A nanobody against an ArsR family transcriptional regulator

The nanobody covers a mostly helical patch of an ArsR family transcriptional regulator, where hydrophobic and aromatic side chains lie beside acidic and basic ones. All structures and outcomes described here are model predictions, and none comes from an experiment.

Target sequence: MSSGRTQYESDSDTVLSALGNKYSAEILCAAGTPKSAQALSEDIEIPIATCYRRIEELVDAGLLTCEGRELSEKGRRTNIYRRTVDELEVDFSEAEPEFSRKRRTEAKNQLQDQLEE

Starting nanobody: EVQLVESGGGLVQPGGSLRLSCAASGFTFGSYIMGWFRQAPGQEREFVALITPRGSFTDYSDSAKGRFTISRDNAKNTVYLQMNSLKPEDTGVYFCAATNDDGDYRDPSNYEYWGQGTQVTVSS

Co-folded model of the target and the binder:
Amino acid sequence: MSSGRTQYESDSDTVLSALGNKYSAEILCAAGTPKSAQALSEDIEIPIATCYRRIEELVDAGLLTCEGRELSEKGRRTNIYRRTVDELEVDFSEAEPEFSRKRRTEAKNQLQDQLEE
Amino acid sequence: EVQLVESGGGLVQPGGSLRLSCAASGFTFGSYIMGWFRQAPGQEREFVALITPRGSFTDYSDSAKGRFTISRDNAKNTVYLQMNSLKPEDTGVYFCAATNDDGDYRDPSNYEYWGQGTQVTVSS
Repeated sequence: MSSGRTQYESDSDTVLSALGNKYSAEILCAAGTPKSAQALSEDIEIPIATCYRRIEELVDAGLLTCEGRELSEKGRRTNIYRRTVDELEVDFSEAEPEFSRKRRTEAKNQLQDQLEE
Repeated sequence: EVQLVESGGGLVQPGGSLRLSCAASGFTFGSYIMGWFRQAPGQEREFVALITPRGSFTDYSDSAKGRFTISRDNAKNTVYLQMNSLKPEDTGVYFCAATNDDGDYRDPSNYEYWGQGTQVTVSS
């Protein structure tokens, strides 16, 4: 029936909740390249336990992914995380908001060109 | 109603081991930080261990590090504390606690839900 909606398997409430948590946006901004939780904690200057909790919430929402492991300063393997999207689009045209991972480069450029006219 | 029920305490000789369990109900267990605290008579509750909701991070007090292991099974809504190489100084009532707030998770005041505790006595 409607096969084009598999990328929205995370419920909109889960995505909204994860994005709305303190430090979530900062973590996503910092995780454009894969980073350990320790590196993210240091970059953002937050306690490591809080950083791990935010990471877990963002992974549950599908906004962050564990990309493997690397050696830490102490020689132990540690998980590294990267954001799964650079942009999110919210569609308000229905009764409830819908999130998608659309490539906004062309659409956003077209909209920006229109606004500059 | 929220309940946290600890079990597995008892009397054990120095150098022995115990495994504590904490069964949780009445809240979304998998979204909570879980902690273990202990209290000796006449003392404040002190931090022992914590674990993040998915278990990706654990932390321990200096006295627990290397001897105790916290773990959780979210399918069973249960958190565990494996205590090895027990010492008389480990004697006290052990409490399970839960929070979904941000904060200093070593501070008992940041925990919303508490169990009734289980007695651990380490004595020859």

Residues are numbered sequentially along each chain, not by an antibody scheme. At the start, the binder's CDR2 loop meets target Ile48, Ala49, Tyr52, Arg53, Glu56 and Asp60. CDR1 touches target Arg53, while CDR3 reaches target Ala49, Arg53 and Arg54. Each step mutates the baseline, meaning the best design so far.

Step 1. R54E in CDR2 with Y105G in CDR3 is predicted to be strongly deleterious. In the baseline, binder Arg54 forms a salt bridge with target Asp60, and binder Tyr105 rests on target Ala49 and hydrogen-bonds to target Arg53. The variant cannot be placed reliably, so charge repulsion and the missing ring are only plausible causes.

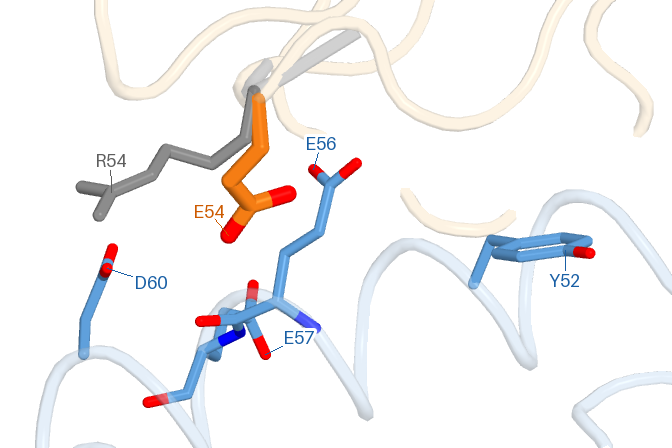
R54E is laid onto the earlier pose near target Tyr52, Glu56 and Asp60, with the old side chain gray, the new one orange and target residues blue. These views use one predicted model apiece and draw its polar contacts as dashes; some don't hold up in repeat predictions, and the text doesn't count them.

Step 2. S56F and F57Y, both in CDR2, give a predicted gain and enter the baseline. Binder Phe56 gives up serine's side-chain hydrogen bond to target Glu56 but keeps the backbone one, and adds packing against target Tyr52 and Ile55. Binder Tyr57 covers target Ile48, Ala49 and Tyr52, as phenylalanine does. Extra nonpolar burial probably helps, although neither mutation is tested alone.

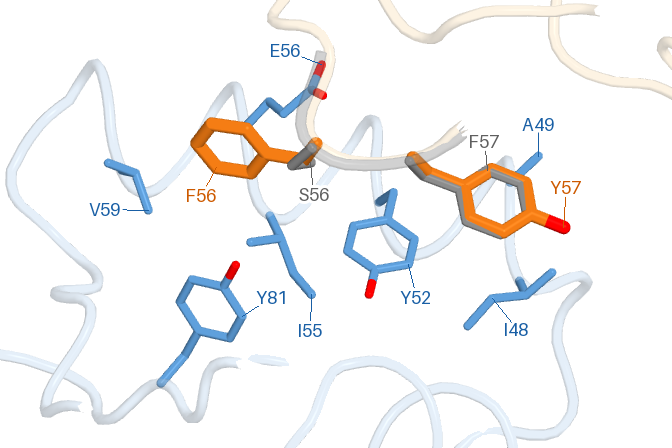
S56F and F57Y are shown with target Ile48, Ala49, Tyr52, Ile55 and Glu56.

Step 3. D101Q in CDR3 is favored by the calculation and is carried forward. Both residues make a backbone hydrogen bond to target Arg53, so the contacts do not explain the gain.

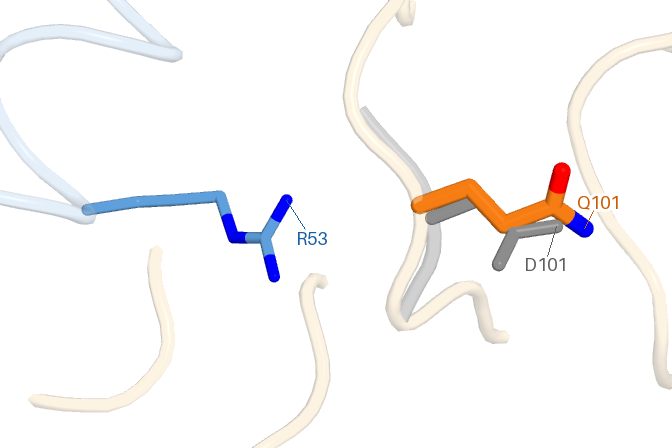
D101Q appears beside target Arg53.

Step 4. R54M is predicted to be neutral, and the baseline stands. Methionine keeps the packing and backbone hydrogen bond with target Glu56 but loses the salt bridge to target Asp60. That charge pair therefore seems dispensable.

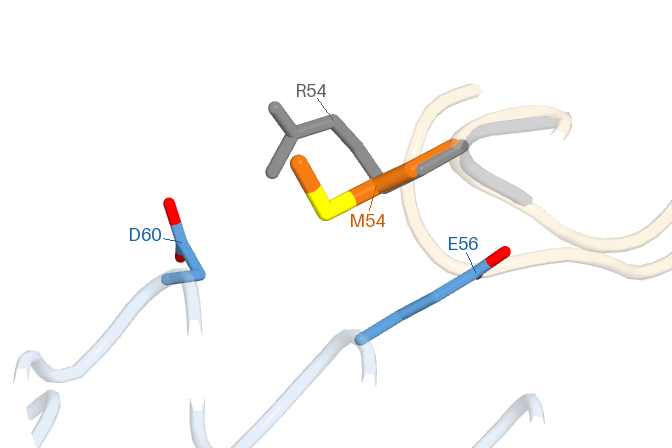
R54M is shown with target Glu56 and Asp60.

Step 5. I33Q in CDR1 with R54N produces a large predicted loss. Binder Ile33 lies against target Arg53, whereas Gln33 only grazes it. Binder Asn54 still holds target Glu56 and replaces the salt bridge to target Asp60 with a hydrogen bond. New packing elsewhere, on target Arg53 and Thr50, does not compensate. Losing the nonpolar contact at position 33 may be costly, but asparagine could contribute too.

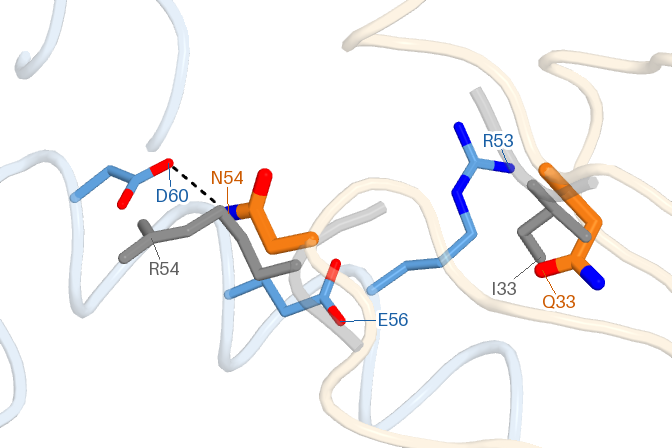
I33Q and R54N are drawn with target Arg53, Glu56 and Asp60.

Step 6. G55I in CDR2 is strongly disfavored by the calculation. Binder Gly55 makes a backbone hydrogen bond to target Glu56, and no trustworthy pose emerges with isoleucine. The loop may need glycine's unusual backbone angles, or may lack room for a branched side chain.

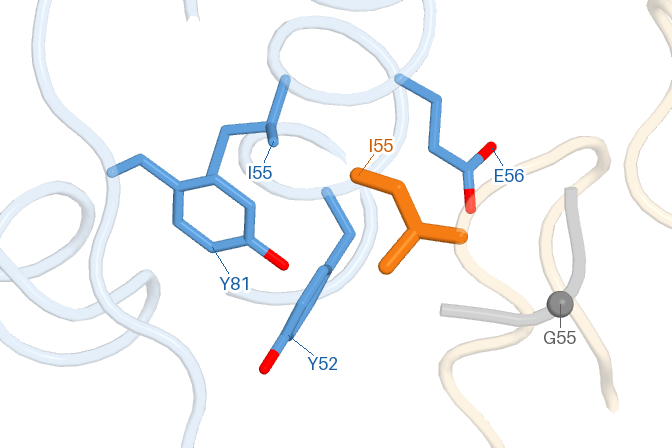
G55I is overlaid on the earlier pose near target Tyr52, Ile55, Glu56 and Tyr81.

Step 7. The CDR3 pair N100S and D102R underperforms badly in silico. In the baseline, binder Asn100 makes a backbone hydrogen bond to target Arg53, and binder Asp102 forms salt bridges with target Arg53 and Arg54. The variant's placement is uncertain. A positive charge facing two arginines is a likely problem, though its effect cannot be separated from that of N100S.

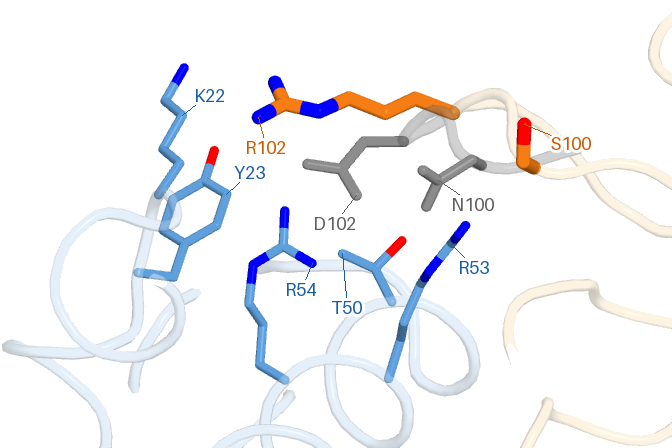
N100S and D102R appear with target Thr50, Arg53 and Arg54.

Step 8. With Y57N and D102S, predicted affinity is much lower. These mutations remove the ring covering target Ile48, Ala49 and Tyr52 and the carboxylate paired with the target's two arginines. The model finds no dependable arrangement, and either loss could be responsible.

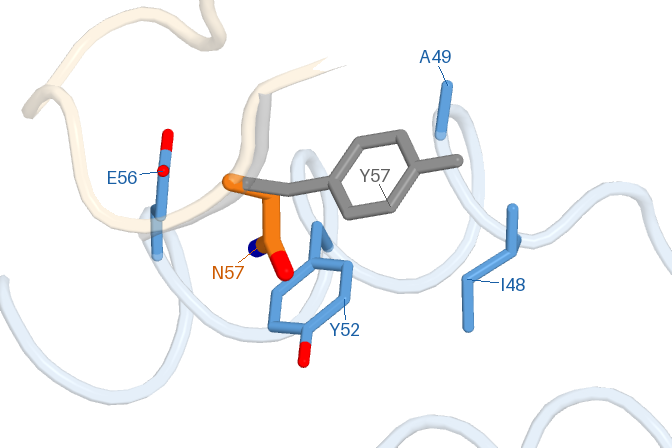
Y57N is laid onto the earlier pose beside target Ile48, Ala49 and Tyr52.

Step 9. F56I with Y57G is predicted to be highly deleterious. Binder Phe56 by now also touches target Tyr81, while isoleucine retains target Tyr52 and Glu56 but reaches neither Ile55 nor Tyr81. Binder Gly57 loses target Ile48 and Ala49 and hardly meets Tyr52. Binder residues 33, 101 and 102 also let go of target Arg53, although binder Ser31 and Thr52 gain contacts. Together, the two rings may help seat the other loops.

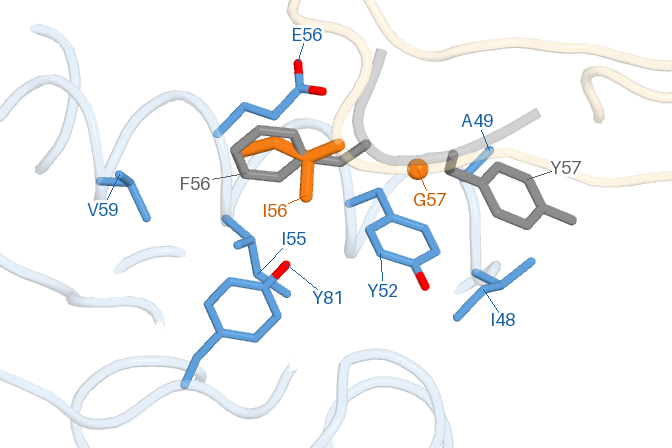
F56I and Y57G are shown with target Ile48, Ala49, Tyr52, Ile55 and Tyr81.

Step 10. D107S in CDR3 leaves predicted affinity about the same and is not kept. Neither residue touches the target consistently, which fits the lack of effect.

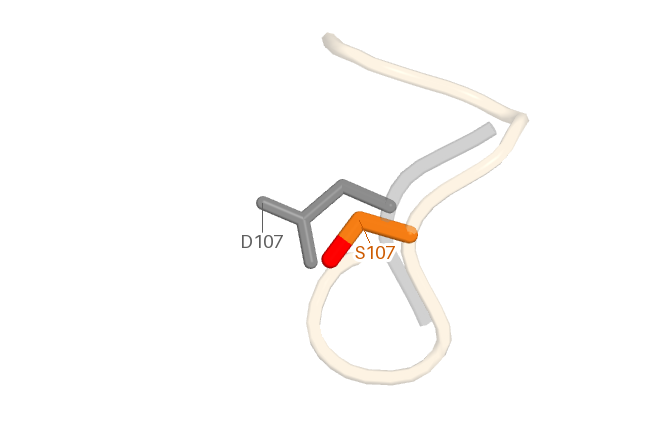
D107S is shown with no target residue close enough to draw.

Step 11. R54D with F56R brings a large predicted loss. The variant has no reliable pose, but in the baseline geometry an acid would face target Glu56 and Asp60, and a charged group would replace the ring against target Tyr52, Ile55 and Tyr81. Both are plausible mismatches.

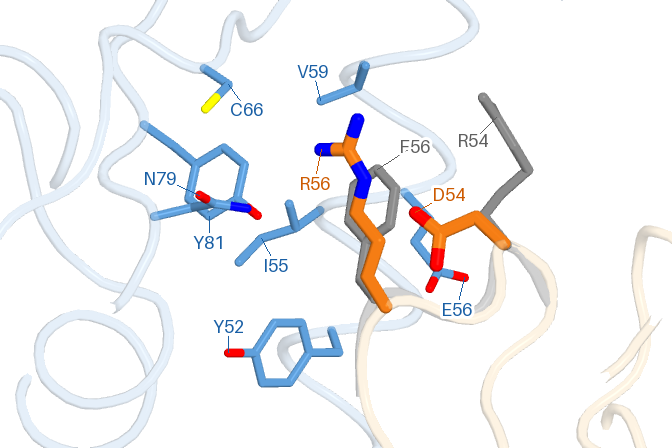
R54D and F56R are overlaid on the earlier pose near target Tyr52, Ile55, Glu56 and Tyr81.

Step 12. R54F with F56W is disfavored by the calculation. Binder Phe54 packs against target Glu56 and Asp60 without a salt bridge. Binder Trp56 gains target Val59 but loses Tyr52, and binder Tyr105 stops packing against target Arg53, which gains contacts from binder Ser31 and Pro53. The larger ring at 56 may fit less well, though Phe54 could share the blame.

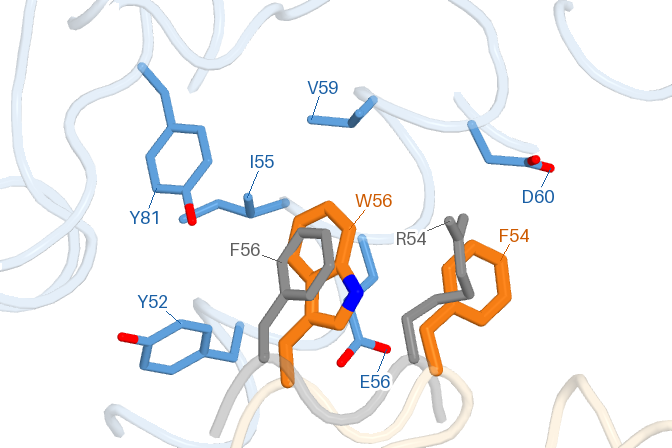
R54F and F56W appear with target Tyr52, Glu56, Val59 and Asp60.

Step 13. R54K is neutral in silico and is not adopted. Like methionine in step 4, lysine preserves the contacts with target Glu56 without bridging to target Asp60. A long, flexible side chain appears sufficient here.

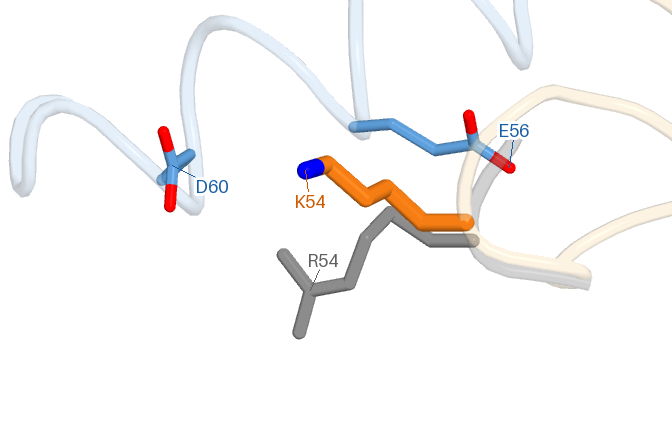
R54K is drawn with target Glu56 and Asp60.

Step 14. I33L with R54M is predicted to be beneficial, and the variant becomes the baseline. Binder Leu33 still rests on target Arg53, and Met54 lies against target Glu56 and Asp60. Binder Pro53 gains packing on target Arg53, as does binder Phe56 on target Val59. Because R54M alone is neutral, the gain probably depends on leucine, by itself or with methionine, perhaps through a closer fit of the loops.

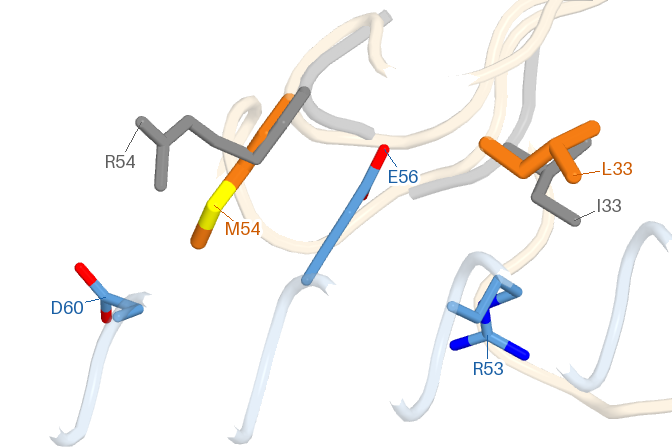
I33L and R54M are shown with target Arg53, Glu56 and Asp60.

Step 15. M54R with F56S underperforms in silico, so the baseline stays. These starting residues restore the salt bridge to target Asp60 and the side-chain hydrogen bond to target Glu56, but packing on target Ile55 and Val59 disappears. Since arginine and methionine perform alike in step 4, the missing ring is the likelier cause.

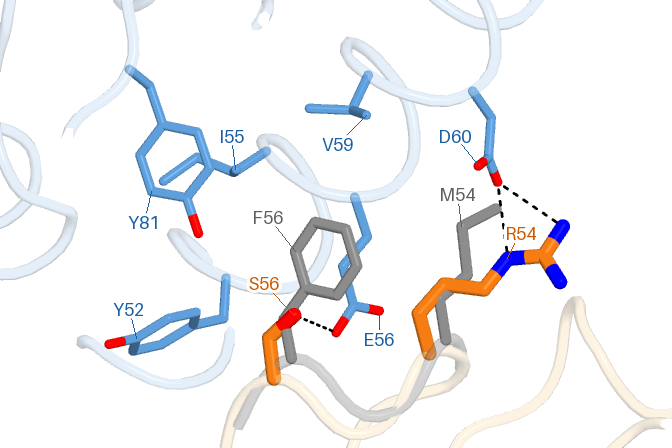
M54R and F56S appear with target Ile55, Glu56, Val59 and Asp60.

The best design overall comes from step 14 and carries I33L, R54M, S56F, F57Y and D101Q. It far outperforms the starting nanobody in silico, and its interface is predicted with confidence.

Final nanobody: EVQLVESGGGLVQPGGSLRLSCAASGFTFGSYLMGWFRQAPGQEREFVALITPMGFYTDYSDSAKGRFTISRDNAKNTVYLQMNSLKPEDTGVYFCAATNQDGDYRDPSNYEYWGQGTQVTVSS

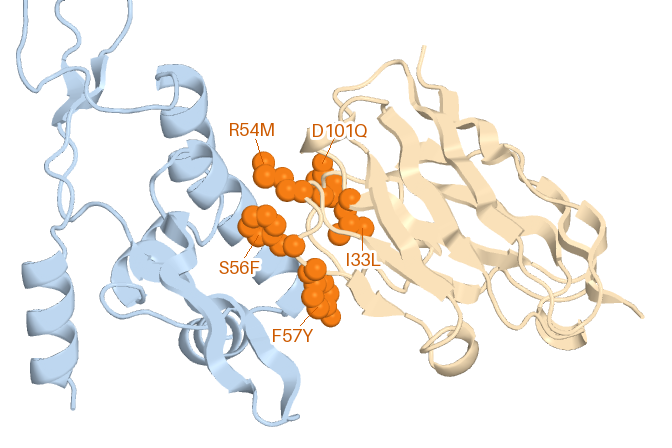
The whole final complex shows the target in pale blue and the binder in pale orange, with side chains that differ from the start as orange spheres.

For this target, the predictions favor two aromatic side chains in CDR2: Phe56 against target Tyr52, Ile55 and Val59, and Tyr57 over target Ile48, Ala49 and Tyr52. Binder Thr52 and backbone hydrogen bonds at positions 54 to 56 hold target Glu56, with glycine preferred at 55 and methionine, arginine or lysine accepted at 54. Around target Arg53, the favored binder has nonpolar Leu33 and Pro53, aromatic Tyr105, and backbone hydrogen bonds from Asn100 and Gln101, while acidic Asp102 pairs with target Arg53 and Arg54.

The calculations argue against bulk at binder position 55. On the less certain evidence of paired mutations, they also discourage a polar residue at 33, an acid at 54, replacing Phe56, removing the rings at 57 or 105, and giving up the negative charge at 102.